A minibinder against an archaeal AtuA-like ferredoxin-fold domain-containing protein

The starting design was an 84-residue minibinder that laid four strands across a surface, itself mostly strands, of an AtuA-like ferredoxin-fold domain-containing protein from Archaea. Every structure described here, and every gain, loss or neutral effect, was estimated by computation rather than measured.

Target sequence: MSTVWLPLGVLAHARSGDKGDMVNIGIIARERHWFPVLKQGVTSSWLAEAWEEQVEGRIKVYEVPGIGALNCIMEKALQGGGTVSLRTDAQGKSMGPTTLTVRVEVDRALAEQLGVPLDEASQDRRGTIPIPVLA

Starting binder: SDFDLDIEDDDVNFVARVIKDEDGDYYLIVFAVLRDDEEDRYKAKVFVIEVSESVANEPLDDDFVRRMLKGVEPEDEQVIDVNQ

The binder's first strand lay along target H13 to K19, and its second crossed a largely nonpolar patch around target G26, I28 and I73. Its fourth strand and tail made backbone hydrogen bonds to target Y62 and K60. Each candidate was built on the best design so far, called the template.

The first candidate carried V15→H and R35→K. Binder V15 had rested against target R15, S16 and N24, and R35 had formed a salt bridge with target E75. This binder was predicted to be a far weaker hit than the template. H15 hydrogen-bonded to target N24, but K35 lost the salt bridge and packing loosened elsewhere, perhaps because the imidazole ring needed more room than valine.

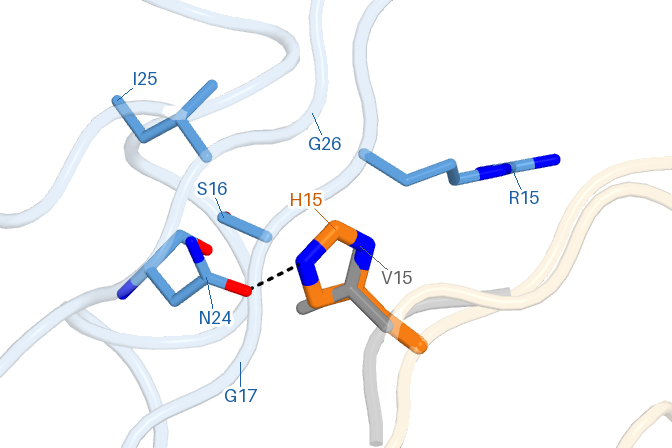
V15→H beside target R15, S16 and N24, with the old side chain gray, the new one orange and target residues blue. Throughout, dashed lines are the polar contacts of just the one model drawn; some don't hold up in repeat predictions, and the text doesn't count them.

The next paired binder E75→Q with D81→A. The glutamate had touched target I67, and the D81 backbone had bonded to target Y62. With both applied, predicted binding was reduced. Neither new residue made much contact, and binder positions 79 and 81 lost their bonds to Y62, suggesting that the strand pairing had frayed.

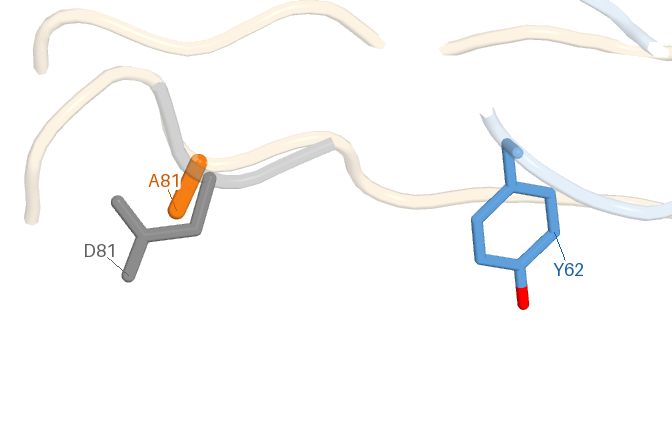
D81→A beside target Y62.

D11→F and I29→K altered a loop residue that grazed target K19 and a second-strand residue lying on target I28. Much weaker binding was computed. F11 found no stable partner, while K29 lay against target I67 and near target R32 in a shifted pose. Putting a positive charge on a nonpolar patch, close to an arginine, may have displaced the binder.

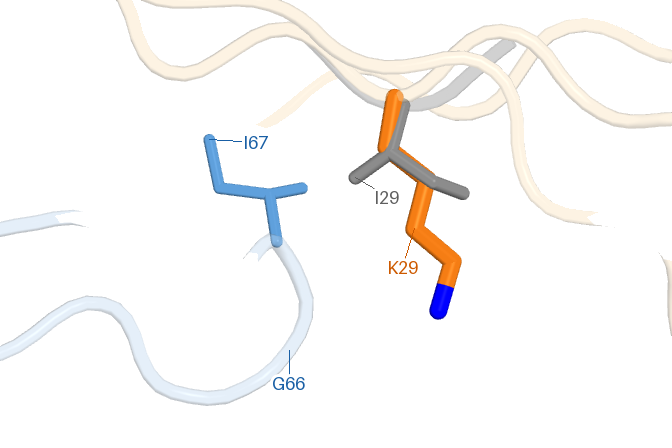
I29→K near target G66 and I67, with the old binder superimposed on the new pose.

The binder was then changed by V33→R and Q78→L. V33 had contacted target I73, while Q78 had leaned on target Y62 and hydrogen-bonded to target N71 and the E63 backbone. Severe impairment followed in the prediction. The binder could not be placed reliably, so crowding by arginine and loss of the glutamine's bonds remained only possible causes.

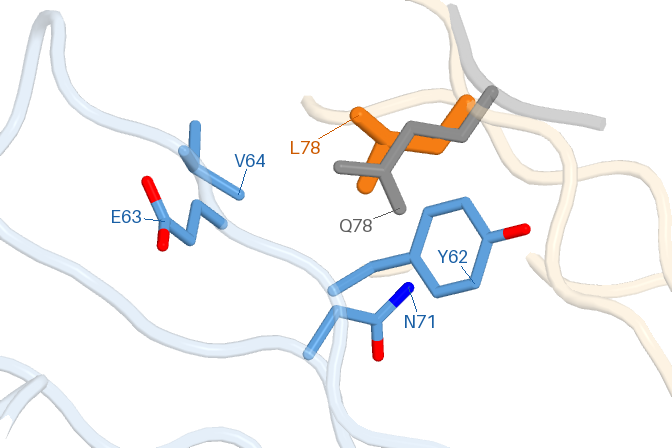
Q78→L among target Y62, E63, V64 and N71, with the variant superimposed on the earlier pose.

Binder E75→Y and D76→S replaced fourth-strand residues that touched target I67 and V64, respectively. Modelled binding was about level with the template. Y75 reached both target residues while S76 largely withdrew from V64, so the changes may have offset each other. Neither was kept.

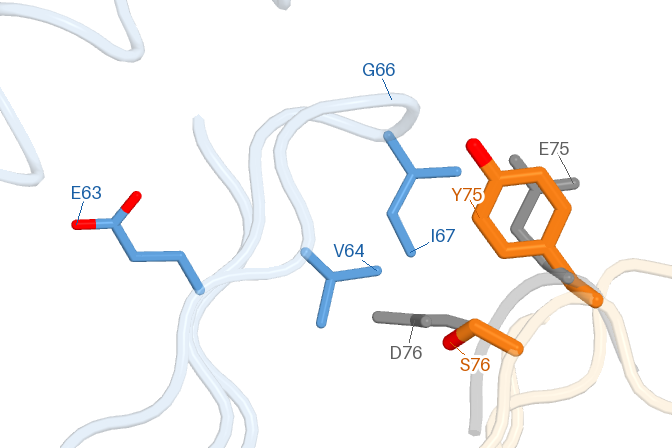
E75→Y and D76→S near target V64 and I67.

N13→Y came with R35→Q. Binder N13 had nestled against target D18 and K19, bonding to the D18 backbone, and R35 had paired with target E75. The replacements produced far weaker predicted binding. No dependable arrangement of the complex emerged. Tyrosine may have been too bulky, and glutamine could not supply a salt bridge.

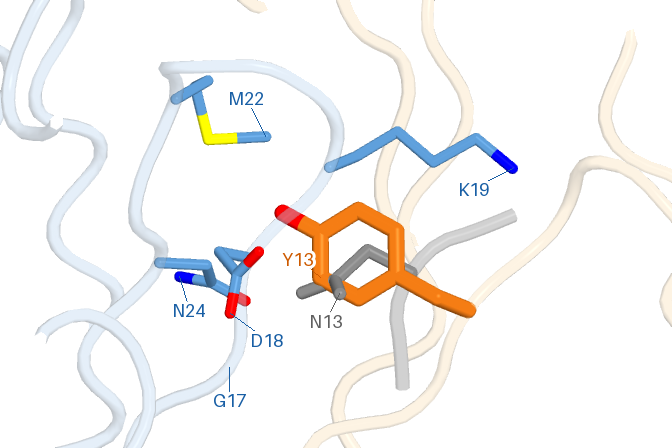
N13→Y beside target D18, K19 and M22.

P59→L and L60→D fell in a binder loop where neither old residue had lasting contact with the target. This candidate was predicted to be a stronger hit, and it became the template. D60 only brushed target K93, and binder I29 gained contact with target I67. A favorable charge or an altered loop shape might have helped, but the contacts explained little.

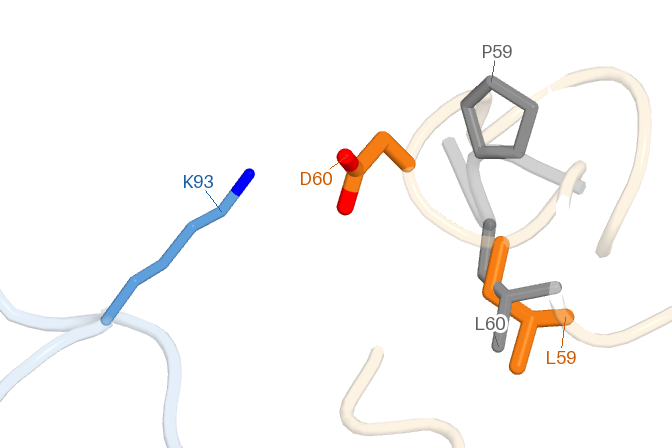
P59→L and L60→D with target K93.

On this template, N13→L and Q78→M exchanged two amides, one bonded to target D18 and the other to target E63 and N71, for nonpolar side chains. With these applied, binding was expected to fall sharply. L13 touched more of the target and M78 stayed on target Y62, but the amide bonds vanished, as did backbone bonds to Y62. Added packing apparently could not replace these directional contacts.

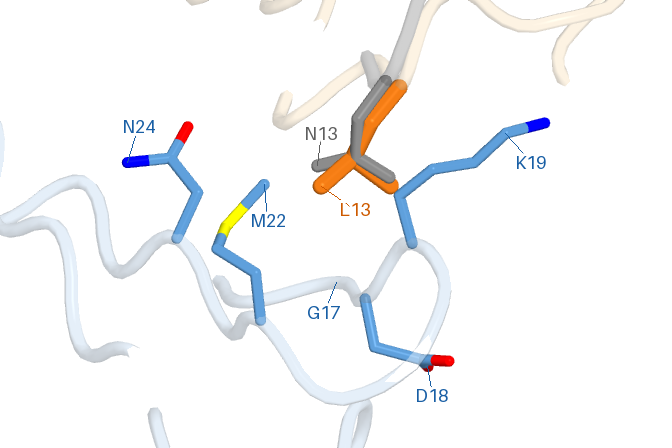
N13→L among target G17, D18, K19 and M22.

N13→T revisited the position beside target D18 and K19, together with A44→S, where the third-strand alanine had just reached target N71. Weaker binding was computed. T13 touched D18 without the hydrogen bond, S44 remained marginal, and binder Q78 lost its bond to N71. Threonine, although polar, perhaps lacked the reach of asparagine.

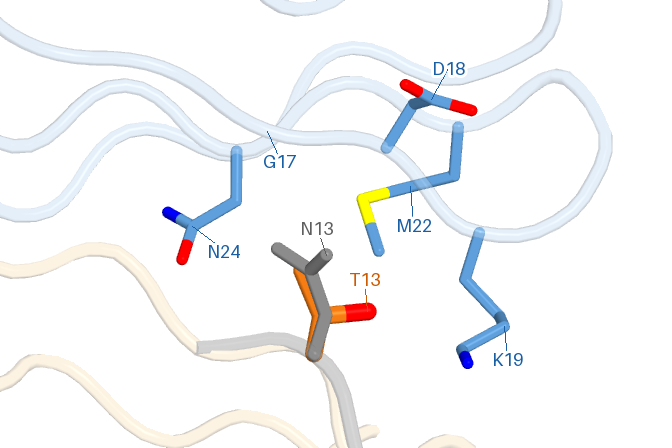
N13→T beside target D18 and K19.

The third strand was changed by D40→E and V46→W. Binder D40 had formed a salt bridge with target R58, and V46 had sat against target V64. A large predicted impairment followed, and no trustworthy binding orientation was found. Since glutamate preserved the charge, a clash from tryptophan seemed the likelier cause, although the two were not separated.

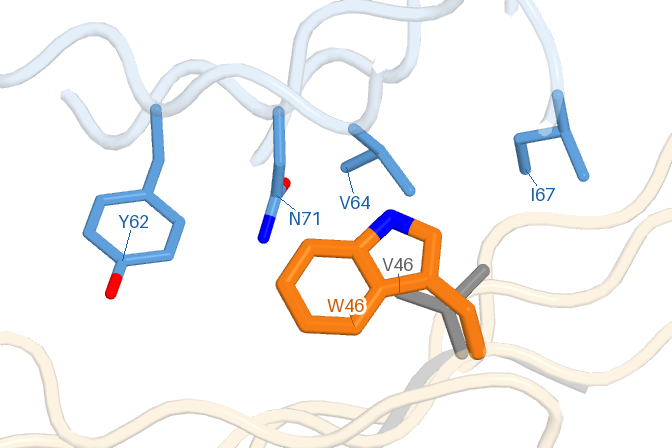
V46→W among target Y62, V64, I67 and N71.

F31→T was examined with binder E75→M. The F31 ring had covered target G26, I28, A69 and N71, whereas the glutamate now scarcely met target I67. The modelled result was a heavy loss relative to the template. T31 retained only N71, adding a hydrogen bond there, and M75 stayed peripheral. Neighboring nonpolar contacts also lapsed, suggesting that removing the ring had hollowed out the center of the interface.

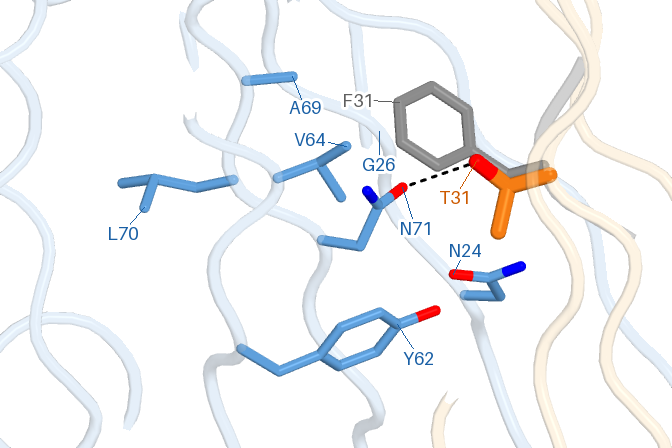
F31→T near target G26, A69 and N71.

V15→D and V33→H replaced two valines, one against target R15, S16 and N24 and the other against target I73. They produced weaker computed binding. Both new residues kept those contacts, and D15 and H33 added hydrogen bonds to target N24 and N71, respectively. These bonds may not have repaid the cost of removing polar groups from water.

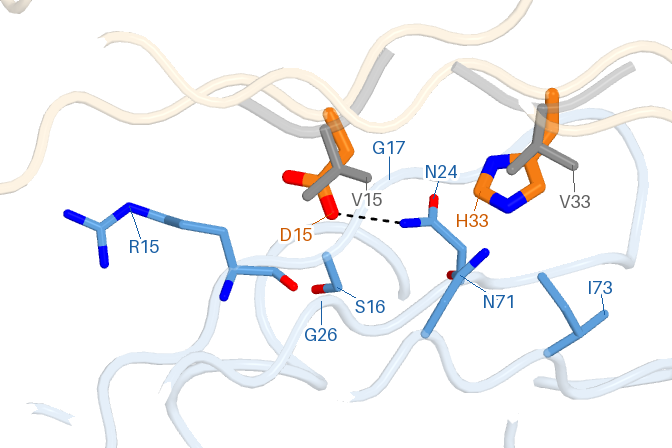
V15→D and V33→H with target R15, S16, N24, N71 and I73.

V12→T and N83→M altered a loop residue skimming target K19 and a tail residue hydrogen-bonded to target R58. The prediction was a much weaker hit than the template. T12 remained marginal, M83 lost the bond, and binder Q78 slipped off target Y62. A looser tail was plausible, but hardly explained so large a drop.

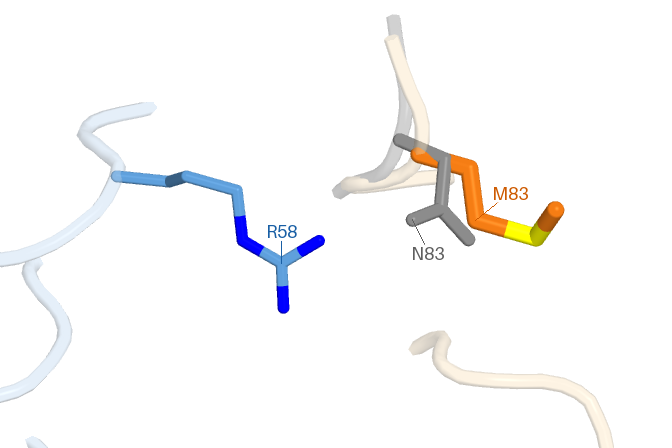
N83→M beside target R58.

R35→K and N83→K put lysines at the positions that had engaged target E75 and R58. With both applied, modelled binding was reduced. K35 kept the salt bridge this time, but K83 made no bond to R58, probably because lysine cannot accept a hydrogen bond from arginine and shares its charge.

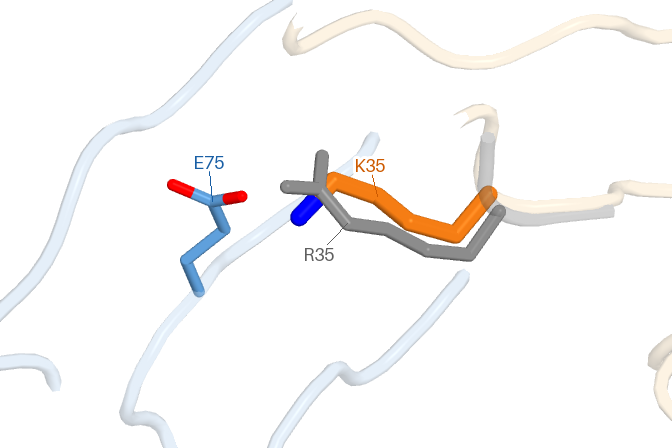
R35→K beside target E75.

R17→T was combined with M68→Q. Binder R17, in the first strand, had bonded to target H13 and pressed against the like-charged target R15, while M68 sat in a helix without stable target contact. Tighter binding was computed, and both replacements entered the template. T17 still touched R15, and Q68 stayed disengaged. Relief of charge repulsion was the likely reason, though neither replacement was tried alone. The gain came despite the loss of the H13 bond and of binder N13's bond to target D18.

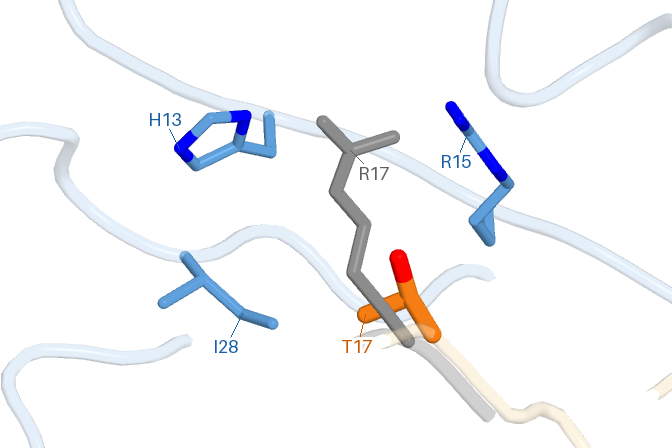
R17→T near target H13, R15 and I28.

The binder was next changed by E22→K, reversing a loop charge near target E31, and F31→V, shrinking the residue over target G26, I28 and N71. Predicted binding was greatly impaired. Neither new residue held a lasting contact, and packing weakened elsewhere. As with threonine at position 31, the missing ring probably left a gap, outweighing any relief of repulsion in the loop.

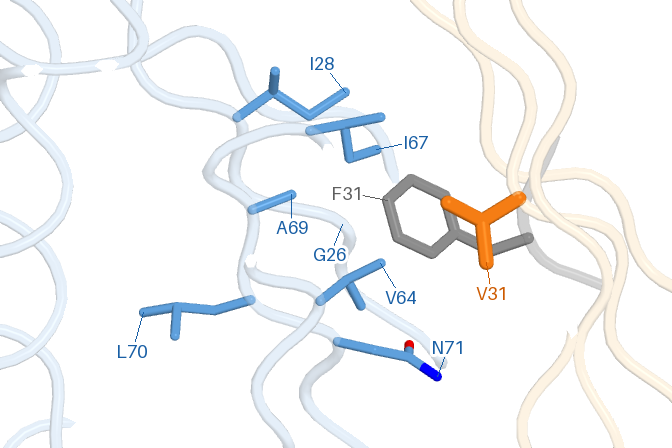
F31→V near target G26, I28 and N71.

The best design overall carried R17→T, P59→L, L60→D and M68→Q. It had a confidently modelled interface and was predicted to bind better than the start.

Final binder: SDFDLDIEDDDVNFVATVIKDEDGDYYLIVFAVLRDDEEDRYKAKVFVIEVSESVANELDDDDFVRRQLKGVEPEDEQVIDVNQ

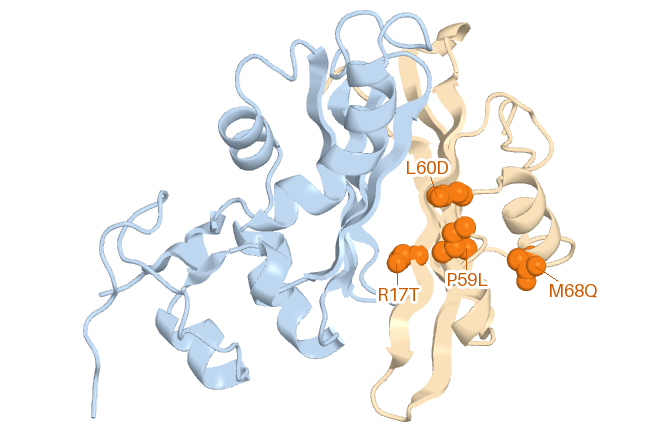
The final complex, with the target pale blue, the binder pale orange and side chains differing from the start as orange spheres.

Because replacements came in pairs, preferences at single positions remained inferences. The predictions favored a nonpolar center on the binder, with an aromatic ring at 31 over target G26, I28 and N71, surrounded by aliphatic side chains at 15, 29, 33 and 46. Around it they favored binder amides at 13, 78 and 83, and intact backbone pairing with target Y62. A small neutral residue at binder position 17 appeared to suit target R15, and leucine and aspartate were preferred at binder positions 59 and 60. They disfavored shrinking the central ring, adding bulk or charge to the close-fitting positions around it, and trading away the amides, even when a substitute made new contacts.